Mutating a minibinder against tail completion protein gp17

The target was tail completion protein gp17 from Sphingomonadaceae, possibly just one domain of it.

Target sequence: MAISAVLRDVLRDADAVQSFVAERVYRDERPQADPLPAIVIQLISDPRPLTFSGPQSLRRAWLTVECLSTSRGEADAIAETVVVEIDGRAVVERPEVESTRIIDVRNDSSRTNGALATTFRTAIDVMVWHYPSN

Starting binder sequence: SEENVTDEDEKQFIQYLRANAGDLKDPALLAELTQEYIRQQSEKDPDFDSAFYLAQLEYFREQAAQ

Computed backbone of the complex, before any changes:
């Protein structure tokens, strides 16, 4: 299972996250016409170690978790909830995951042509130390 | 170990990439920027440990080749 799918499942299974987005936790992009609020997870990099050290070498993946809403405050609240679920204080209980680290939290917004409302985004850069499936 | 970087080193690299690549969806650009980052850091510090960044560069090059 790809590490971004593992993280999607962790967030999708979390009651506190569900209270904001229900099942709307996606990989790569939000389906057109799906409602906000929502979460989108992107895998930015997952490099192999330069030296092969065995079939279950520990890897460091860089993921971005995007918390999207029509409300600035709701996007921030979703992001705070995600941090609690995946930060070093909250244990990610998956055998593939060794540890996580929040690196940065960023805000922005966008407005699509013809849209009446702005989409607010709070994005979290997270490093995930993991053992990949073969 | 090729993973001897601090949290601040990782954050600085991420910020560099986002400042120059925006949405981080172009792996060829990310490879070019990573290569340039290694060059700049090595110029500043002859003892710069590039192992972490070389692994990132290899990943982005592989993605760009798909």
């Amino acid at each position: 299972m790809a590490i971004s799918a593992v993280l999607r499942d962790v967030l999708r299974d979390a009651d506190a996250v569900q209270s904001f987005v229900a099942e709307r936790v996606y990989r790569d992009e939000r389906p057109q016409a799906d409602p906000l609020p929502a979460i989108v997870i992107q895998l930015i990099s997952d490099p192999r170690p330069l030296t092969f050290s065995g079939p279950q070498s520990l890897r460091r993946a860089w993921l971005t978790v995007e918390c999207l809403s029509t409300s600035r405050g709701e996007a921030d609240a979703i992001a705070e909830t995600v941090v609690v679920e995946i930060d070093g204080r909250a244990v990610v209980e998956r055998p593939e995951v060794e540890s996580t680290r929040i690196i940065d939290v960023r805000n922005d917004s966008s407005r699509t042509n013809g849209a009446l409302a702005t989409t607010f985004r709070t994005a979290i850069d997270v490093m995930v130390w993991h053992y990949p499936s073969n | 170990s090729e993973e001897n970087v601090t949290d601040e080193d990782e954050k600085q690299f991420i910020q560099y990439l986002r400042a120059n690549a925006g949405d981080l969806k172009d792996p060829a650009l990310l490879a070019e920027l990573t290569q340039e980052y290694i060059r700049q850091q090595s110029e500043k510090d002859p003892d710069f440990d590039s192992a972490f960044y070389l692994a990132q560069l290899e990943y982005f090059r592989e993605q760009a080749a798909q």

Every structure and binding effect described here is a computed prediction, and none was measured.

The first variant combined L24H and A55V, and was predicted to bind about as tightly as its parent, the starting design. The binder's Leu24, in a loop, had rested against the target's Ile44 and Trp62, whereas the more polar histidine found no lasting partner. In helix 3, Val55 kept alanine's contact with the target's Pro47 but lost Leu50. A new salt bridge from the binder's Asp23 to the target's Arg106 may have offset these losses. Neither mutation was kept.

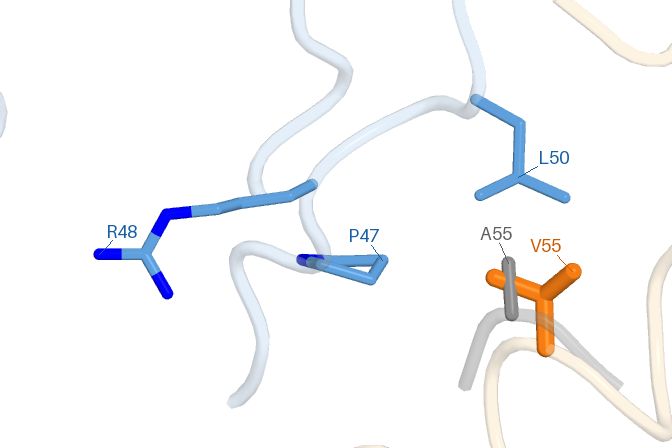
A55V beside the target's Pro47, Arg48 and Leu50, with the old side chain in gray, the new one in orange and target residues in blue. Here and below, any dashes link polar atoms that lie close in one sampled model; the text counts only contacts that most of the models share.

The model suggested that Q15D with L24F left affinity where it was. In helix 1, Asp15 formed a salt bridge with the target's Arg106 but also sat near the like-charged Asp104, which glutamine had only grazed. Phe24 retained the target's Ile44 and Trp62, reached Thr64 and made a backbone hydrogen bond to Gln42, while the binder's Arg18 lost its hydrogen bond to Thr64. Gains and losses may have cancelled, and the parent stayed.

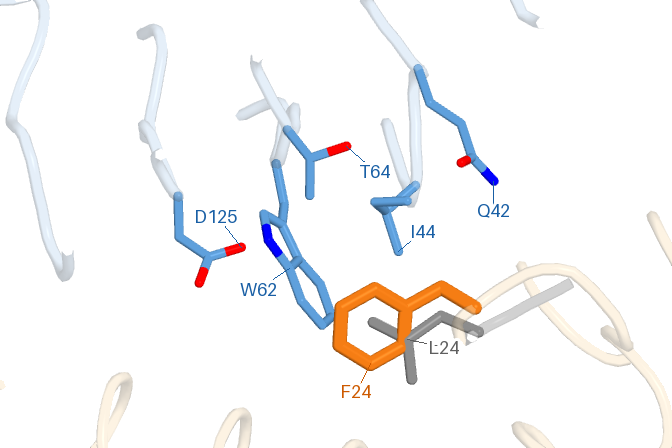
L24F with the target's Gln42, Ile44, Trp62, Thr64 and Asp125.

Y59V and F60Y together ranked far below the parent in predicted binding. In helix 3, Tyr59 had lain across the target's Ser45, Asp46 and Pro47, with Phe60 also against Ser45. The variant could not be placed reliably on the target, so there were no new contacts to inspect. Removing one ring and adding a hydroxyl to the other may have spoiled the fit, but the two effects could not be separated.

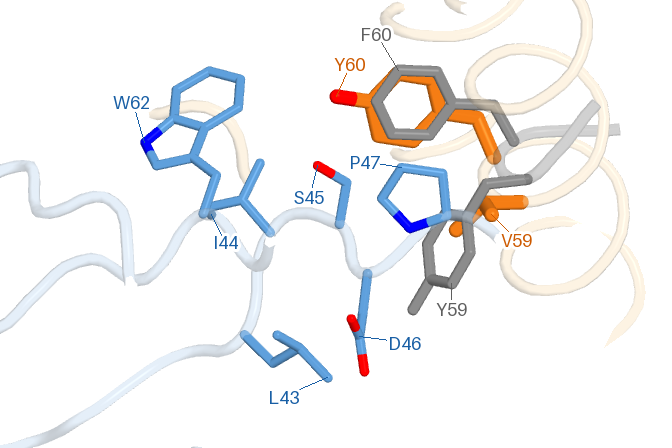
Y59V and F60Y near the target's Leu43 to Pro47 and Trp62.

Next came L54M with Q56I: no real change in predicted binding. Both positions lay in helix 3. Methionine, like leucine before it, only brushed the target's Leu50. Isoleucine could not make Gln56's hydrogen bond to the target's Ser45, and stayed in faint contact with Ser45 and Pro47. That bond therefore looked dispensable here, although the binder's Leu24 gained a backbone bond to the target's Gln42. The parent was retained.

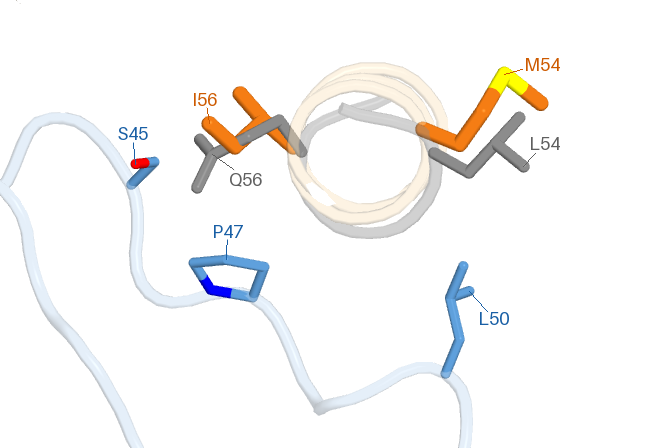
Q56I and L54M with the target's Ser45, Pro47 and Leu50.

Taken together, E3N and Y59N were expected to bind as tightly as the parent. Asn3, in the binder's opening loop, came just within reach of the target's Arg60. Asn59 still touched the target's Ser45 and Pro47 and hydrogen-bonded to the Asp46 backbone, while the binder's Gln63 bonded to the backbone of the target's Ile44. These polar contacts may have made up for the missing ring, but the pair was not carried forward.

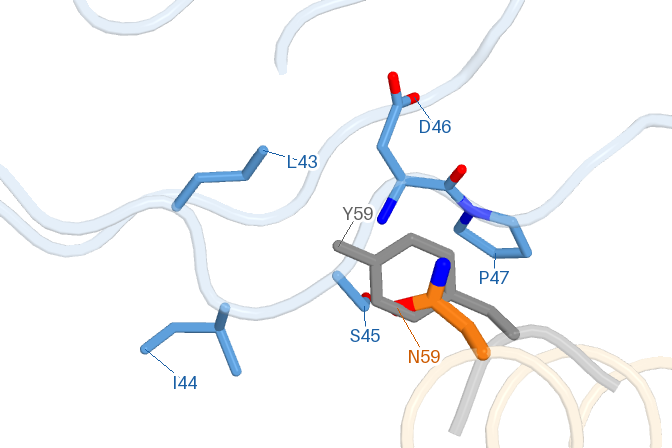
Y59N with the target's Leu43, Ile44, Ser45, Asp46 and Pro47.

In the model, Y59S with E62N left affinity lower than before. The small Ser59 reached only the target's Pro47, giving up Ser45 and Asp46. Farther along helix 3, the neutral Asn62 lost the salt bridge that glutamate had made with the target's Arg48. Either loss could account for the decline, and both mutations were dropped.

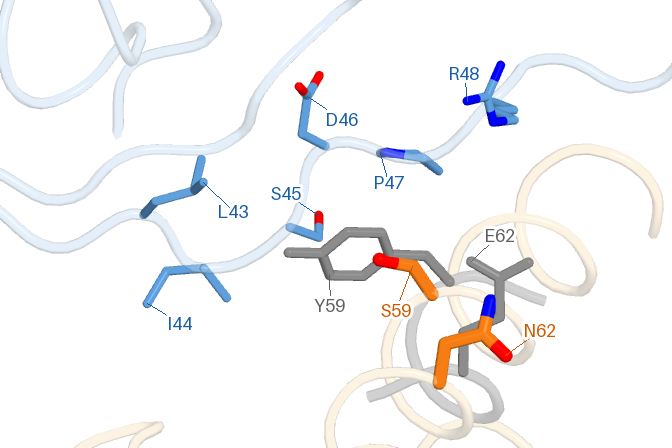
Y59S and E62N along the target's Leu43 to Arg48.

Set against the parent, L24M with F60Q came out far worse in the predictions. Met24 touched the same target residues as leucine, Ile44 and Trp62. Gln60 exchanged the ring's contact with the target's Ser45 for a hydrogen bond to the Ile44 backbone, and helix 1 lost contacts with the target's Ile103 and Met127. Since the loop's contacts were preserved, losing Phe60 was the likelier cause, though this pair could not prove it.

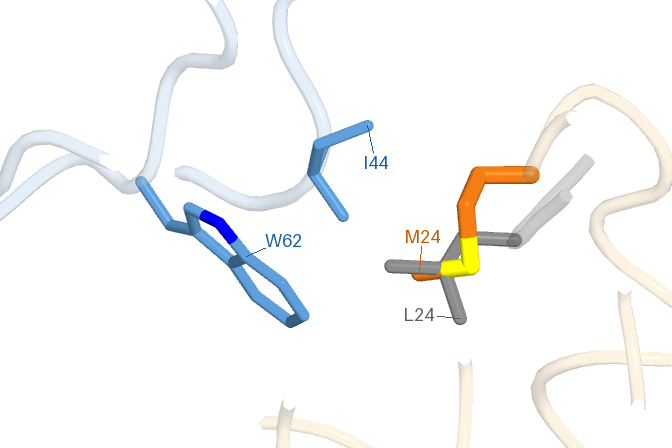
L24M against the target's Ile44 and Trp62.

E10Q with I14L gave no change in predicted binding. In helix 1, Gln10 gave up glutamate's salt bridge to the target's Arg60 but stayed against Met127. Leu14 kept isoleucine's contacts with the target's Trp62 and Ile103 and also reached Asp125. The parent remained, with a hint that position 10 did not need a charge.

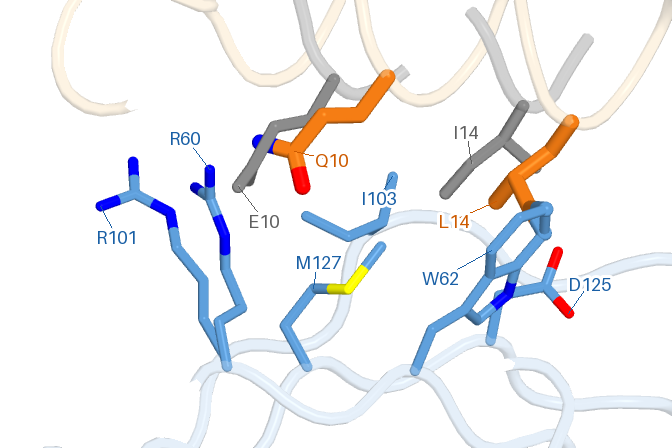
I14L and E10Q with the target's Arg60, Trp62, Arg101, Ile103, Asp125 and Met127.

The variant carrying I14M and Q56N was predicted to bind more tightly than the parent. The long, flexible Met14 spread over the target's Trp62, Ile103, Asp125 and Met127, where isoleucine had met only Trp62 and Ile103. The shorter Asn56 preserved the hydrogen bond to the target's Ser45 but let go of Pro47, and the binder's Asp7 gained contact with the target's Ile103. Neither mutation could be credited alone, and both entered the new parent.

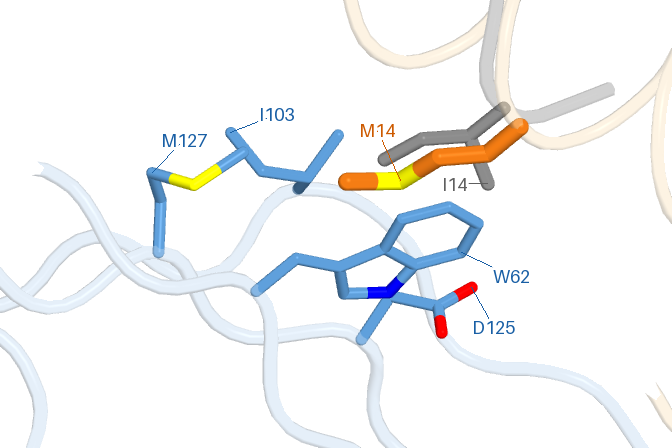
I14M with the target's Trp62, Ile103, Asp125 and Met127.

The model suggested that K11H with K25S left affinity far lower. In this parent, Lys11 in helix 1 formed a salt bridge with the target's Asp104, and Lys25 in the loop leaned on the target's Gln42. No trustworthy bound arrangement emerged for the variant. A mostly uncharged histidine and a short serine would plausibly lose both interactions, but which mattered more was unresolved. Both lysines stayed.

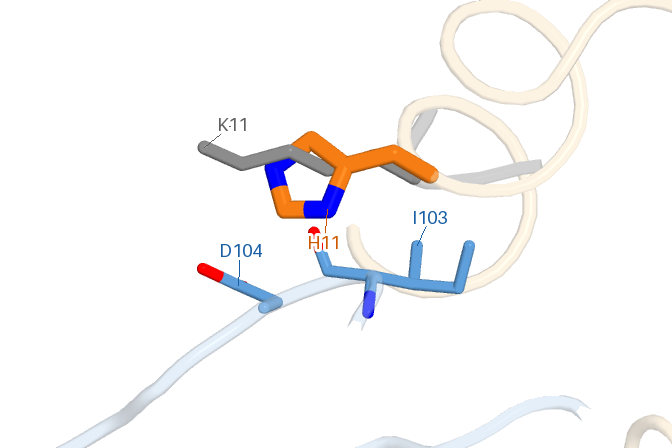
K11H laid onto the parent's pose, beside the target's Ile103 and Asp104.

E10L, on its own, ranked above the parent in predicted binding. Leucine gave up the salt bridge to the target's Arg60 while remaining against Ile103 and Met127, and the binder's Phe52 now reached Met127 too. Those two target side chains are hydrophobic, so covering them with leucine was probably worth more than holding a charge beside them. This variant became the parent.

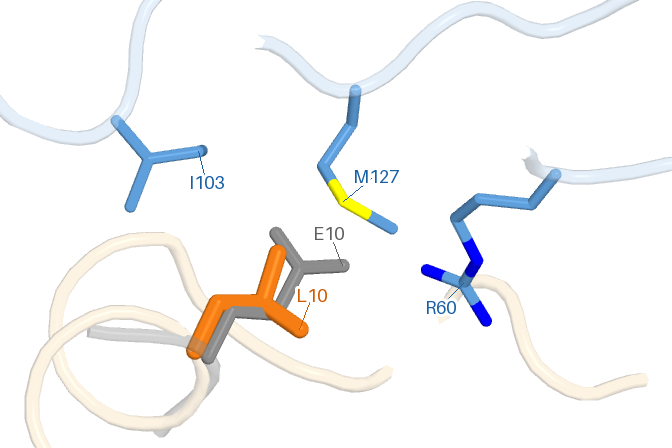
E10L with the target's Arg60, Ile103 and Met127.

Then came F60A: a weaker binder, by prediction. Phenylalanine had lain against the target's Ser45, and alanine's methyl group made no lasting contact with the target. As a lone mutation, this showed that Phe60 contributed in the model, presumably by covering the strand around Ser45. It also fit the declines of the earlier variants that replaced this residue. Phe60 was kept.

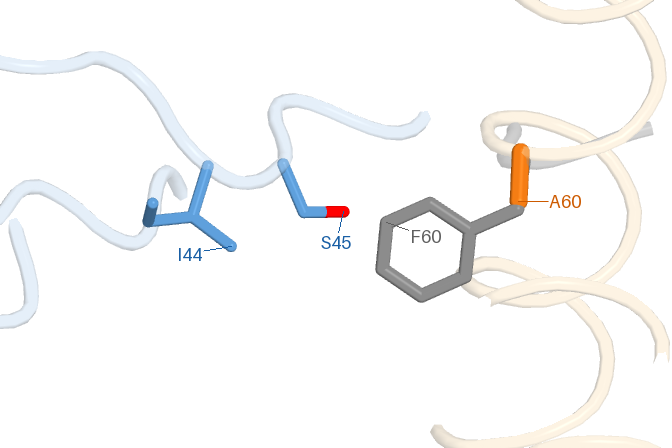
F60A beside the target's Ile44 and Ser45.

V5W together with L10V was expected to bind about as tightly as the parent. In the opening loop, Val5 had only skimmed the target's Arg60, whereas tryptophan settled against the target's Trp129. The shorter Val10 largely withdrew from the target's Ile103 and Met127. The new aromatic contact may have paid for that retreat, but neither mutation was adopted.

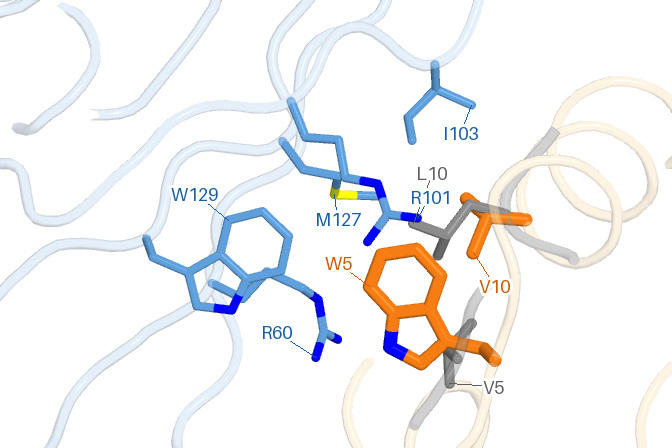
L10V and V5W with the target's Arg60, Arg101, Ile103, Met127 and Trp129.

According to the model, R18Q with A51V left affinity far lower than before. Arg18 in helix 1 had formed a salt bridge with the target's Asp125 and lain alongside Arg106 despite their shared charge. Ala51 in helix 3 had only grazed the target's Leu50. The variant's placement was too uncertain to read. Losing the salt bridge was a plausible cause, though crowding by valine could not be excluded, and the parent stood.

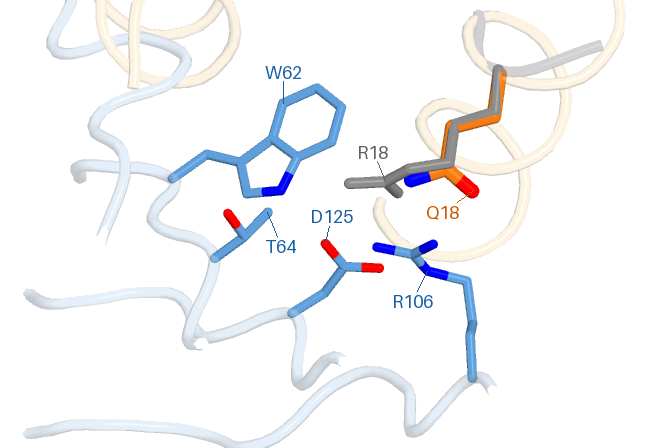
R18Q laid onto the parent's pose, with the target's Trp62, Thr64, Arg106 and Asp125.

Compared with the parent, E3D with L30M came out ahead in predicted binding. Glu3 had made only glancing contact with the target's Arg60, but the shorter aspartate formed a salt bridge, giving that arginine the acidic partner it had lost with E10L. In helix 2, Met30 lightly touched the target's Ile44, where leucine had made no lasting contact. The binder's Asn56 also reached the target's Pro47, while Phe52 left Met127. The salt bridge was an appealing explanation but was not isolated, and both mutations were carried forward.

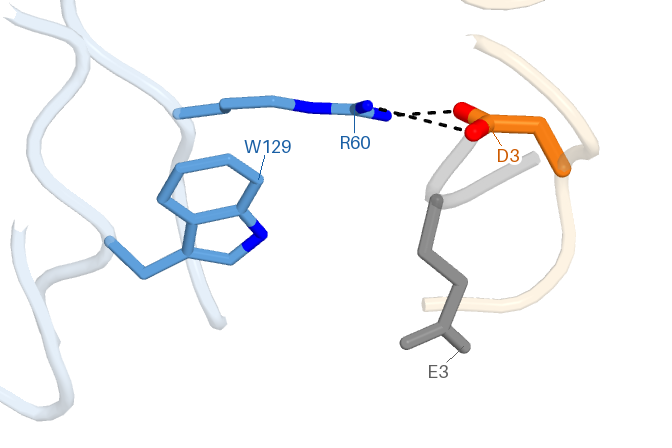
E3D with the target's Arg60 and Trp129.

L10I with F60L made a worse binder in the predictions. Ile10 met the same target residues as leucine, Ile103 and Met127. Leu60 lost the target's Ser45 and only brushed Ile44, and the binder's Asn56 slipped off the target's Pro47. Given the F60A result, the missing ring was the likelier culprit, and the parent was unchanged.

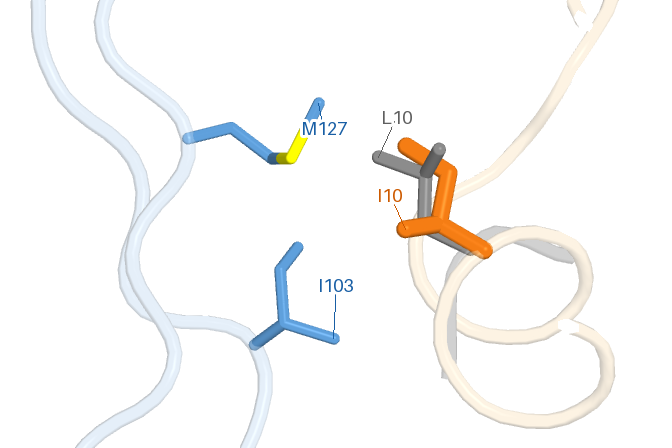
L10I against the target's Ile103 and Met127.

Taken alone, M14I was predicted to bind as tightly as the parent. Restoring the original isoleucine preserved contact with the target's Trp62, Ile103 and Asp125, and the binder's Arg18 gained a hydrogen bond to the target's Thr64. Methionine was thus not essential in this background, a caution against giving it the credit for the gain seen with I14M and Q56N. Met14 stayed.

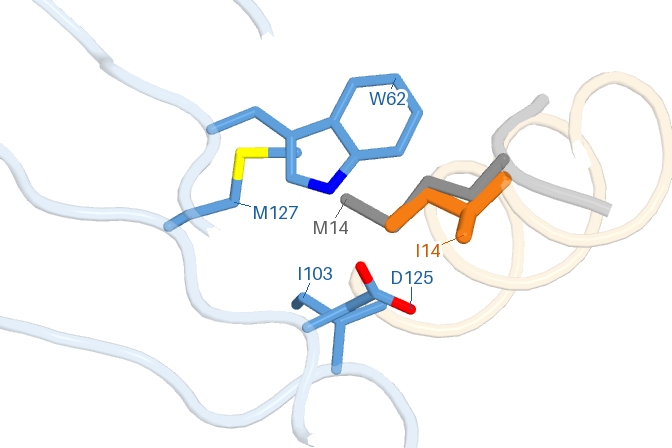
M14I with the target's Trp62, Ile103, Asp125 and Met127.

The best design overall carried E3D, E10L, I14M, L30M and Q56N. It had a confidently modelled interface and was predicted to bind far better than the starting design.

Final binder sequence: SEDNVTDEDLKQFMQYLRANAGDLKDPALMAELTQEYIRQQSEKDPDFDSAFYLANLEYFREQAAQ

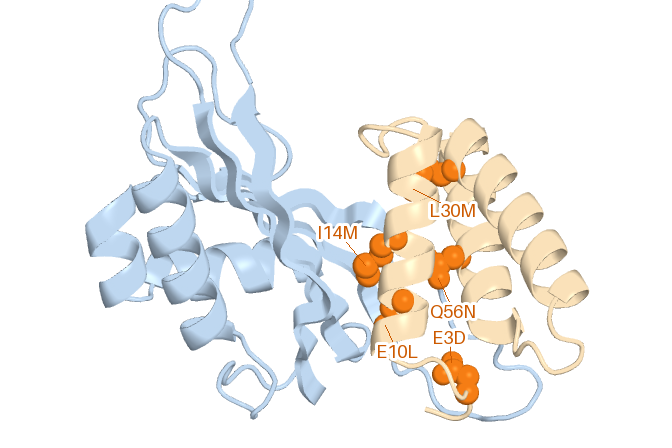
The whole final complex, with the target in pale blue, the binder in pale orange and side chains that differ from the start as orange spheres.

For this target, the predictions favored hydrophobic side chains from helix 1 over the strand residues Trp62, Ile103 and Met127. Leucine beat glutamate at binder position 10, methionine or isoleucine served at 14, and Leu17 added cover on Trp62. Around that patch, they favored complementary charges: the binder's Asp3, Asp7, Lys11, Arg18 and Glu62 faced the target's Arg60, Arg101, Asp104, Asp125 and Arg48, respectively, although none of these salt bridges was tested in isolation.

In helix 3, the predictions favored phenylalanine at 60 against the target's Ser45, beside Asn56, which hydrogen-bonded to that serine. Position 59 seemed to need a side chain able to engage the target's Ser45 to Pro47, as tyrosine and asparagine did. Binder position 24, over the target's Ile44 and Trp62, appeared more forgiving. The changes to avoid were replacing Phe60, since every variant that did so lost predicted affinity, and, less certainly because they came in pairs, putting valine or serine at 59 or removing the charges at 11, 18 or 62.